The target is a hydrogenase maturation protease from Alphaproteobacteria. Its site combines helical surfaces with neighbouring loops, and the binder is a 73-residue miniprotein.

Target sequence: MAEGRLHVGIGNPLRRDDGVGPWVAQRLNQTGLRARIWQADGAGLIDLFDTEAALVLIDATRSGAPPGTLTRFDAMATPLPRPLFHNSTHEFGLAEVVEIARRLGRLPARLEVIGIEGADFTPGKGLSTTVRETARRLVSALREAT

Starting binder: MPEDEDEDEDEEEEEELRKKIKKMIKYLDKLQGEEFADFVQYLLQQPDSFSDLKAFYKTLKRVIKYVKKENNQ

Predicted starting complex, target first:
Amino acid sequence: MAEGRLHVGIGNPLRRDDGVGPWVAQRLNQTGLRARIWQADGAGLIDLFDTEAALVLIDATRSGAPPGTLTRFDAMATPLPRPLFHNSTHEFGLAEVVEIARRLGRLPARLEVIGIEGADFTPGKGLSTTVRETARRLVSALREAT
Amino acid sequence: MPEDEDEDEDEEEEEELRKKIKKMIKYLDKLQGEEFADFVQYLLQQPDSFSDLKAFYKTLKRVIKYVKKENNQ
């Protein structure tokens, strides 16, 4: 639990459950927590690593786990699993960007990555019911951790 | 339509991108050291790490910008 941590919701809200990161970030902002939506390429995230001491990245996963499965990784402790965060709409994987930043010495002091398994990645807005429920619980948990 | 030149142009573009990426990795070796350059080469060999060579090239350009900015400080 760290004061001043920035939450970054990663994903595309026009691709159903790939919008779960932005959905969470928007809700965290509404509760007064620091949060930001990130829809650009993953390589640009390295700029945020320079300016923030503590970051929480929130992204959809597509791994074959049951939809709505929540996973939390301490990216300072171990590399992210590459297959988990790779999706066809990213130009470069989140795990790979984090590893590039690690080797450049550009990671923040604390970096957590949270994945929510998506059910539906077709074009369109809105989260599937199961993913939205997990996202609501995550928002509550992140609020309580402050 | 006759068989067009799109396939030949794609091969030439890919070959040119590979040449550019090779030079960039050598430049990163000079700027950041062999260990980092080897890691970048490793990622190039992992096709699941990027969507295509254009994406890799664009990412590497940003990485070089970060390395150069740090070295100028």
């Amino acid at each position: 639990m760290a004061e001043g941590r920035l939450h970054v919701g990663i994903g595309n809200p026009l691709r159903r459950d790939d919008g779960v990161g932005p959905w969470v970030a928007q809700r965290l902002n509404q509760t007064g927590l620091r949060a930001r939506i990130w829809q650009a390429d993953g390589a640009g995230l390295i700029d945020l690593f320079d300016t923030e001491a503590a970051l929480v990245l929130i992204d959809a996963t597509r791994s074959g786990a049951p939809p709505g499965t929540l996973t939390r990784f301490d990216a300072m402790a171990t590399p992210l699993p590459r297959p988990l965060f790779h999706n066809s709409t990213h130009e470069f994987g989140l795990a790979e960007v984090v590893e590039i930043a690690r080797r450049l010495g550009r990671l923040p002091a604390r970096l957590e990555v949270i994945g929510i398994e998506g059910a539906d990645f077709t074009p369109g807005k809105g989260l599937s019911t199961t993913v939205r429920e997990t996202a609501r619980r995550l928002v509550s948990a992140l609020r309580e951790a402050t | 339509m006759p068989e067009d030149e799109d396939e030949d142009e794609d091969e030439e573009e890919e070959e040119e991108l590979r040449k550019k990426i090779k030079k960039m990795i050598k430049y990163l070796d000079k700027l950041q050291g062999e260990e980092f350059a080897d890691f970048v080469q490793y990622l190039l060999q992992q096709p699941d790490s990027f969507s295509d060579l254009k994406a890799f090239y664009k990412t590497l350009k940003r990485v070089i910008k970060y390395v150069k900015k740090e070295n100028n400080q």

Every structure and outcome here is computed, not measured in a laboratory. Each round makes swaps in the template, the best binder so far, and is judged against it.

With p.Phe36Asn, p.Val67Ser and p.Glu70Lys, would the binder hold the target more firmly? No, the predicted hold is far weaker. The template's Phe36, in helix 2, rests against target Ile100, Arg103 and Leu104, while the variant cannot be placed reliably. Losing that aromatic ring is a plausible cause, though the helix 3 swaps may contribute.

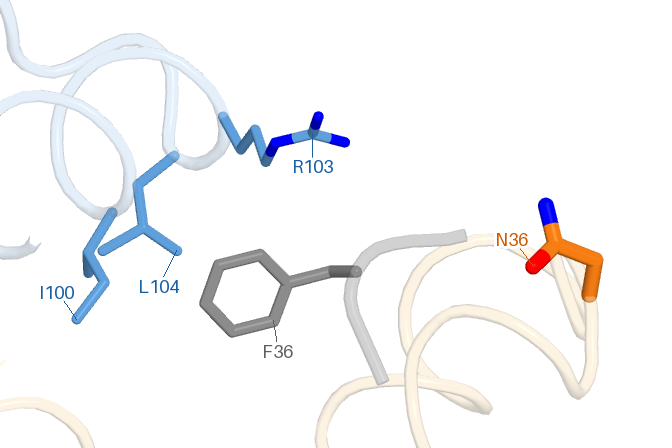
Binder p.Phe36Asn, laid onto the template's pose, near target Ile100, Arg103 and Leu104, with old side chains gray, new ones orange and target residues blue throughout. In every panel, a dashed line is a polar contact in that particular model; some don't hold up in repeat predictions, and the text doesn't count them.

Is binding diminished in the p.Tyr66Ile variant? No, it is predicted to be enhanced, and this becomes the template. In helix 3, the tyrosine touches target Ile46, Asp47 and Arg106 and hydrogen-bonds to Asp47. Isoleucine keeps only Ile46, a suitably nonpolar partner, so the contacts alone do not explain the gain.

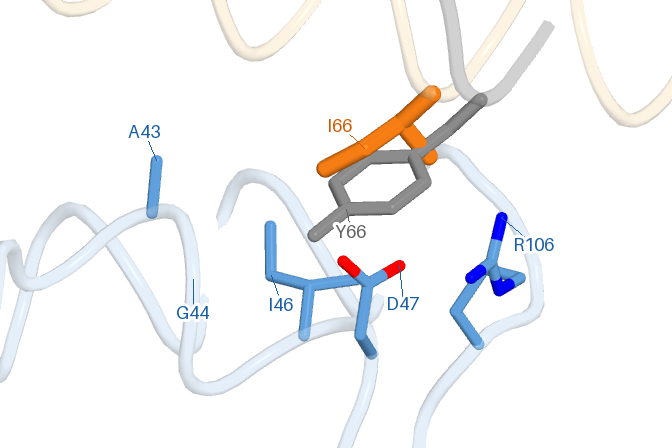
Binder p.Tyr66Ile near target Ile46, Asp47 and Arg106.

Does p.Asp48Ser damage binding? It does; modelled binding suffers. This loop aspartate only grazes target Glu96, and serine finds no lasting partner. The binder shifts, and its Tyr42, Leu43 and Ser49 lose contacts with target Arg82, Phe92 and Gly93 respectively, suggesting an indirect effect.

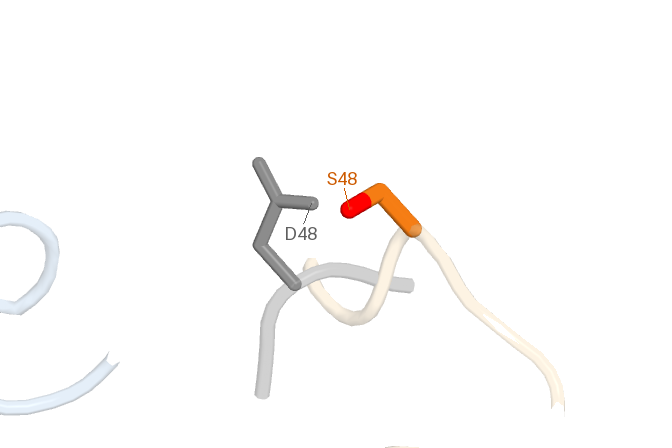
Binder p.Asp48Ser, with no target residue close enough to draw.

Would p.Asp48Ser with p.Arg62Lys compromise the hold? Yes, severely, by prediction. The template's Arg62, in helix 3, forms salt bridges with target Asp41 and Asp47; lysine keeps only a contact with Ala43. Since the pair fares worse than p.Asp48Ser alone, arginine's broad, charged tip probably matters here.

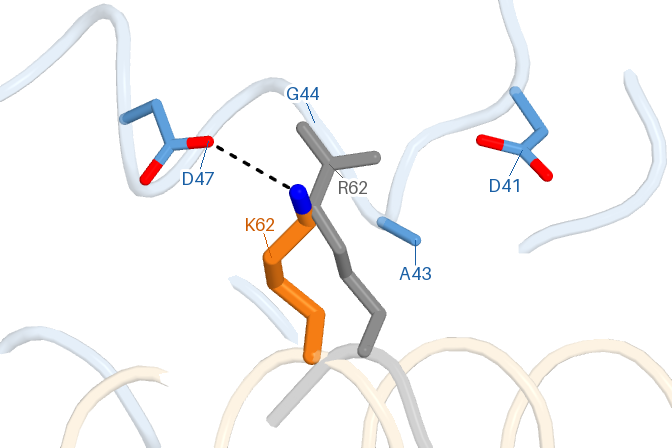
Binder p.Arg62Lys near target Asp41, Ala43 and Asp47.

Is p.Ser49Thr deleterious? Yes, it is predicted to weaken binding. The loop serine hydrogen-bonds to target Arg82 and Glu96 and pairs backbones with Gly93. Threonine keeps the Arg82 bond but not the others, and binder Leu43 and Phe56 leave target Phe92. Its extra methyl may fit poorly in this version of the loop.

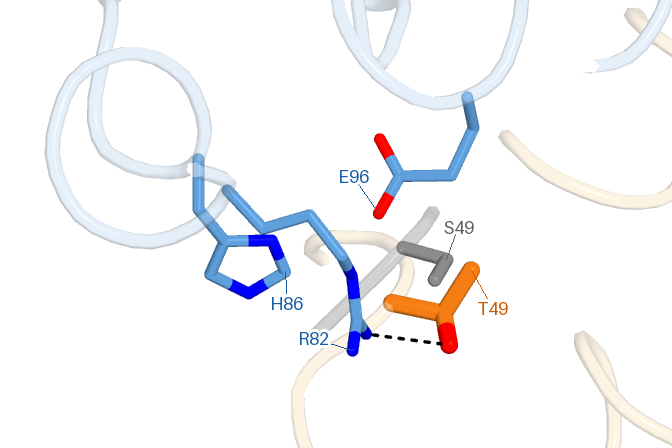
Binder p.Ser49Thr near target Arg82, His86 and Glu96.

How does p.Val63Ala change affinity? The prediction is that it lowers it. Both side chains only brush the target around Ile100, but binder Gln32 loses target Leu104 and binder Phe36 loses Ile100. In this template, the helix 3 valine may support its neighbours' packing.

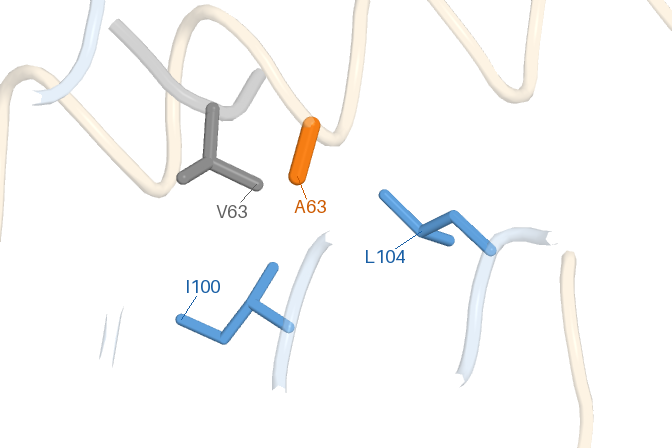
Binder p.Val63Ala near target Ile100 and Leu104.

With p.Gln46Val, p.Ala55Glu and p.Arg62Met, would the grip be firmer? No, it is expected to be looser. Binder Met62 meets target Gly42 and Val97 but cannot form arginine's salt bridges. Binder position 55 leaves target Glu91, perhaps through charge repulsion, and position 46 loses its faint touch on Arg82. The pose shifts, and no one swap can be blamed.

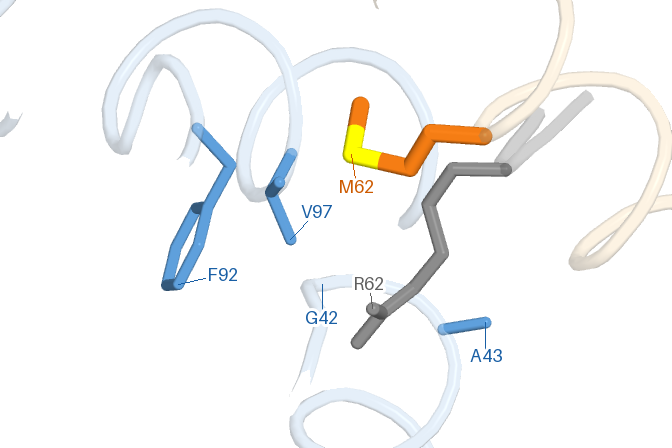
Binder p.Arg62Met near target Gly42, Ala43, Phe92 and Val97, with the old binder laid onto the new pose.

Is binding diminished by p.Asp48Ser, p.Ser49Thr and p.Asp52Ser together? No, computed binding is enhanced, and the template takes all three. Binder Ser48 now meets target His86, while Thr49 keeps the backbone bond to Gly93 and adds contact with Phe92. Binder position 52 has no steady partner before or after. Two swaps that hurt separately thus work in this combination, possibly because shedding both aspartates eases repulsion near target Glu91 and Glu96.

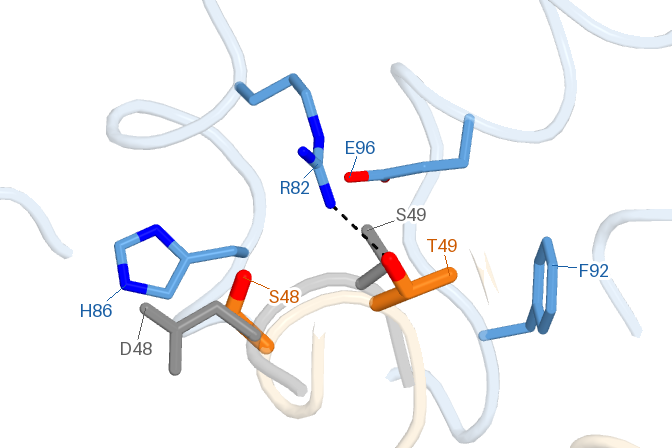
Binder p.Ser49Thr and p.Asp48Ser near target Arg82, His86, Phe92 and Glu96.

Do p.Phe39Ile, p.Gln46Glu and p.Arg62His damage binding? They do; predicted binding suffers badly. Binder Phe39, in helix 2, spans target Glu99, Ile100 and Arg103, whereas isoleucine reaches only Arg103. Binder His62 forms no salt bridge, and the pose shifts. A new backbone bond from binder Glu46 to target Arg82 apparently cannot compensate.

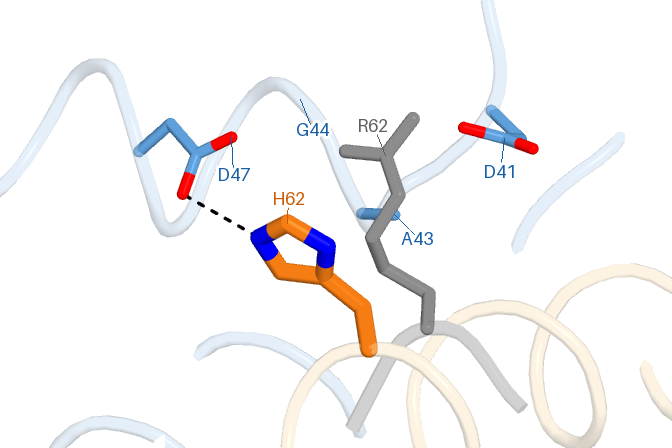
Binder p.Arg62His near target Asp41, Ala43 and Asp47.

Would p.Met1Pro, p.Lys58Glu and p.Arg62Lys compromise the hold? Yes, the modelled hold weakens greatly. Binder Lys62 keeps the salt bridge to target Asp47 but loses Asp41, and binder Glu58 brings a negative charge near that same Asp41. Binder position 1 makes no steady contact either way. Poorer charge matching is a likely explanation.

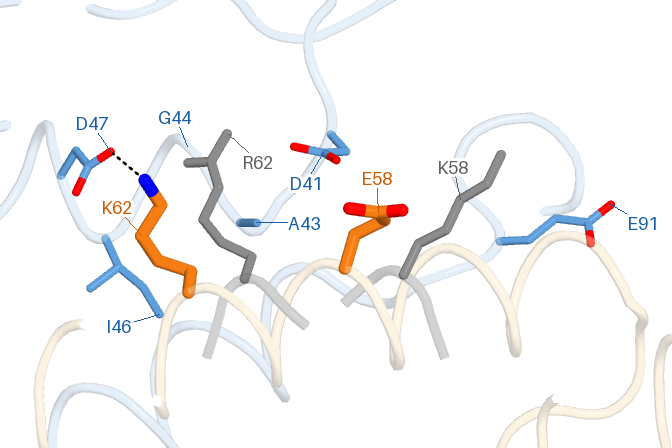
Binder p.Arg62Lys and p.Lys58Glu near target Asp41, Asp47 and Glu91.

Are p.Ser48Leu and p.Thr59Val deleterious? No, they are predicted to be advantageous, and both enter the template. In helix 3, valine replaces threonine's hydroxyl with a methyl, keeping target Phe92 and adding Gly42, which should suit this nonpolar spot. Binder position 48 moves from target His86 to Glu91. As the pose shifts, binder Pro47 and Thr49 settle against target His90, which replaces Gly93 as Thr49's backbone partner. The credit cannot be divided between the swaps.

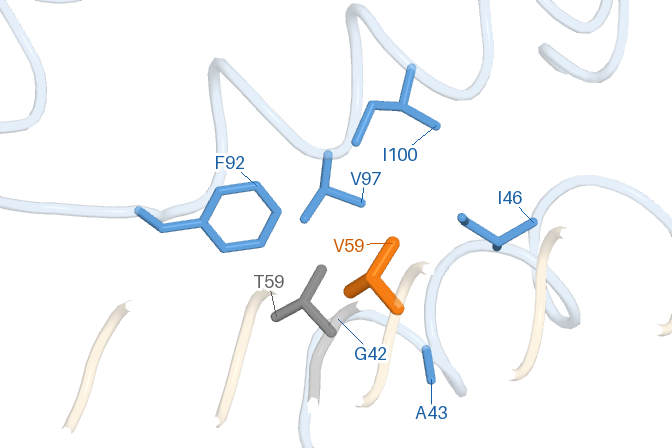
Binder p.Thr59Val near target Gly42, Phe92, Val97 and Ile100.

How do p.Phe36Ile, p.Leu43Phe and p.Phe56Trp change affinity? They are expected to lower it sharply. Binder positions 36 and 43 both lose target Ile100, with Phe43 meeting Glu96 instead. Binder Trp56 extends beyond target Phe92 to Glu96 and Ile100, but the binder's loop loses contacts with His90 and Glu91. The bulkier rings may crowd the fit.

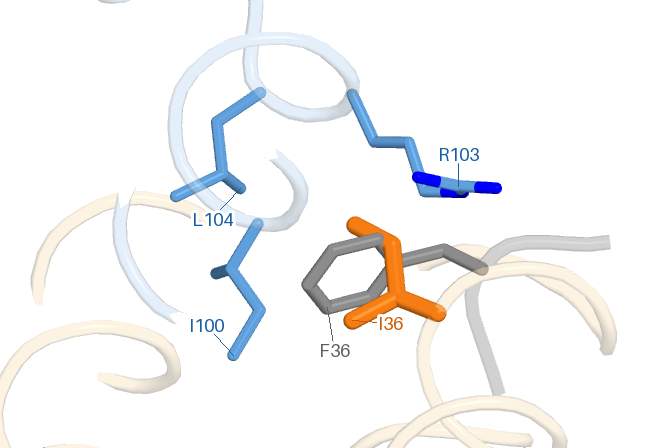
Binder p.Phe36Ile near target Ile100, Arg103 and Leu104.

With p.Met1Gln, p.Pro47Lys and p.Ile66Lys, would the binder hold more firmly? No, less firmly, by prediction. Binder Ile66 leans on target Arg106; lysine adds salt bridges to Asp47 and Asp50. Binder position 47 trades packing against target His90 for a backbone bond, and position 1 stays uninvolved. Binder Phe36 and Leu43 lose target Ile100, which may outweigh the new charge pairs.

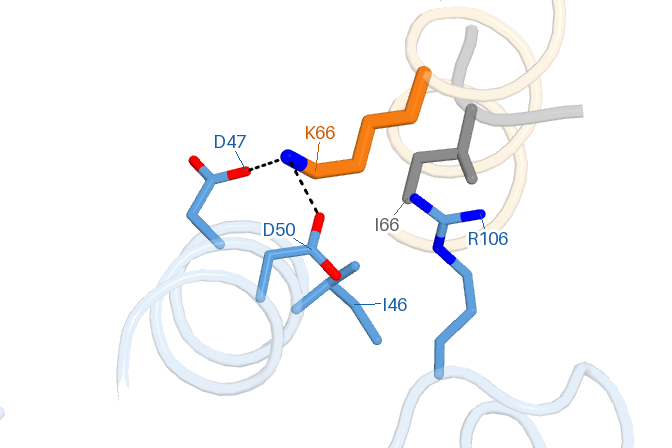
Binder p.Ile66Lys near target Ile46, Asp47, Asp50 and Arg106.

Is binding diminished by p.Gln32Glu, p.Leu48Glu and p.Arg62Asp? Yes, greatly, in the model. Binder position 32, in helix 1, still touches target Leu104, but Asp62 loses the salt bridge to Asp47. Binder position 48 leaves target Glu91 for His86, and the loop releases His90. Added negative charge probably suits this acidic surface poorly.

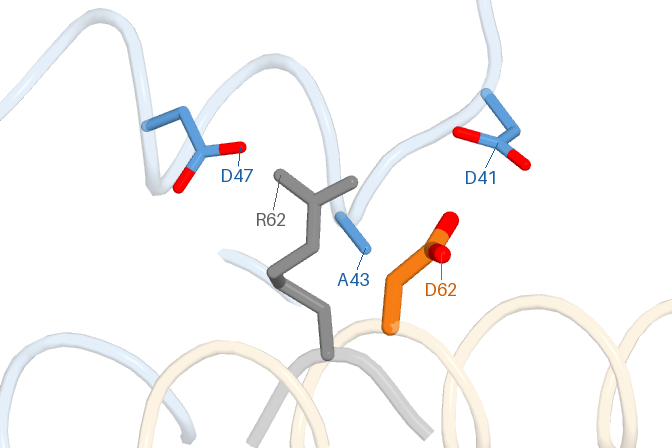
Binder p.Arg62Asp near target Asp41, Ala43 and Asp47.

Does p.Val63Ala damage binding in the current template? It doesn't; predicted binding is about the same, and valine stays. Alanine loosens contact with target Leu104, while binder Val59 gains Ile100. That may compensate in a way the earlier template, with Thr59, could not.

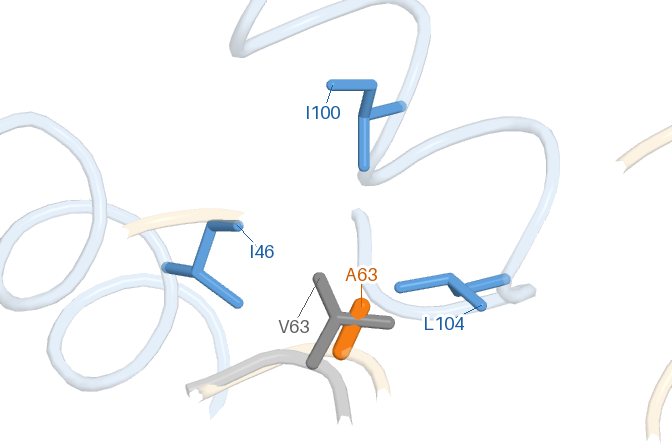
Binder p.Val63Ala near target Ile46, Ile100 and Leu104.

Would p.Arg62Glu and p.Val63Ile compromise the hold? Yes, the computed hold weakens. Binder Ile63 reaches beyond target Leu104 to Ile46 and Ile100, but Glu62 exchanges the Asp47 salt bridge for a hydrogen bond to Gly44's backbone. The charge reversal is the likelier cause, though neither swap is tested alone.

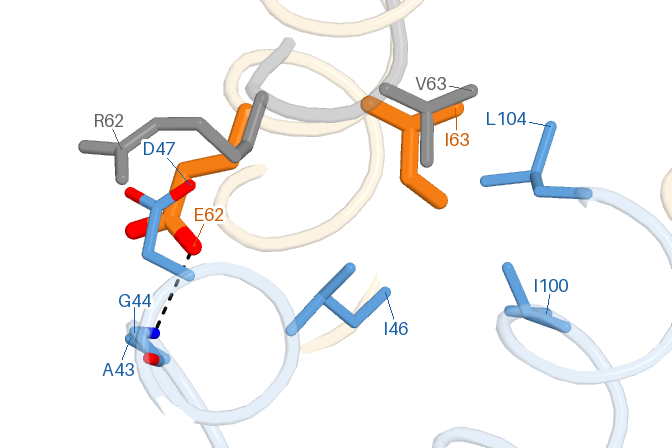
Binder p.Arg62Glu and p.Val63Ile near target Gly44, Ile46, Asp47, Ile100 and Leu104.

The best design carries p.Asp48Leu, p.Ser49Thr, p.Asp52Ser, p.Thr59Val and p.Tyr66Ile. It is predicted to bind far better than the starting binder, with a confidently modelled interface.

Final binder: MPEDEDEDEDEEEEEELRKKIKKMIKYLDKLQGEEFADFVQYLLQQPLTFSSLKAFYKVLKRVIKIVKKENNQ

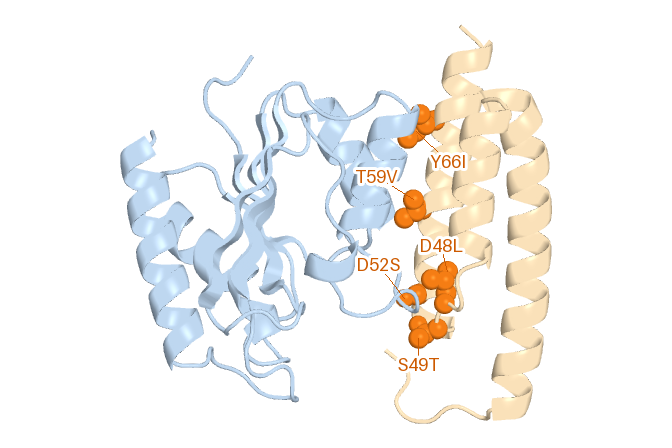
The final complex, with the target pale blue, the binder pale orange and side chains that differ from the start as orange spheres.

The predictions favor nonpolar cover for the target helix bearing Ile100, Arg103 and Leu104, supplied by binder Phe36, Phe39 and Leu43, and for target Phe92, supplied by binder Phe56 and Val59. They favor arginine at binder position 62, facing target Asp47: every variant replacing it fares worse, though always alongside other swaps. Isoleucine is preferred to tyrosine at binder position 66, while the need for valine at 63 depends on its surroundings.

Along target His90 to Phe92, the predictions favor an uncharged binder segment of Pro47, Leu48, Thr49 and Ser52, whose swaps are best judged together. They disfavor added acids near the target's carboxylates, and combinations that exchange packing around target Ile100 for extra bulk or new salt bridges.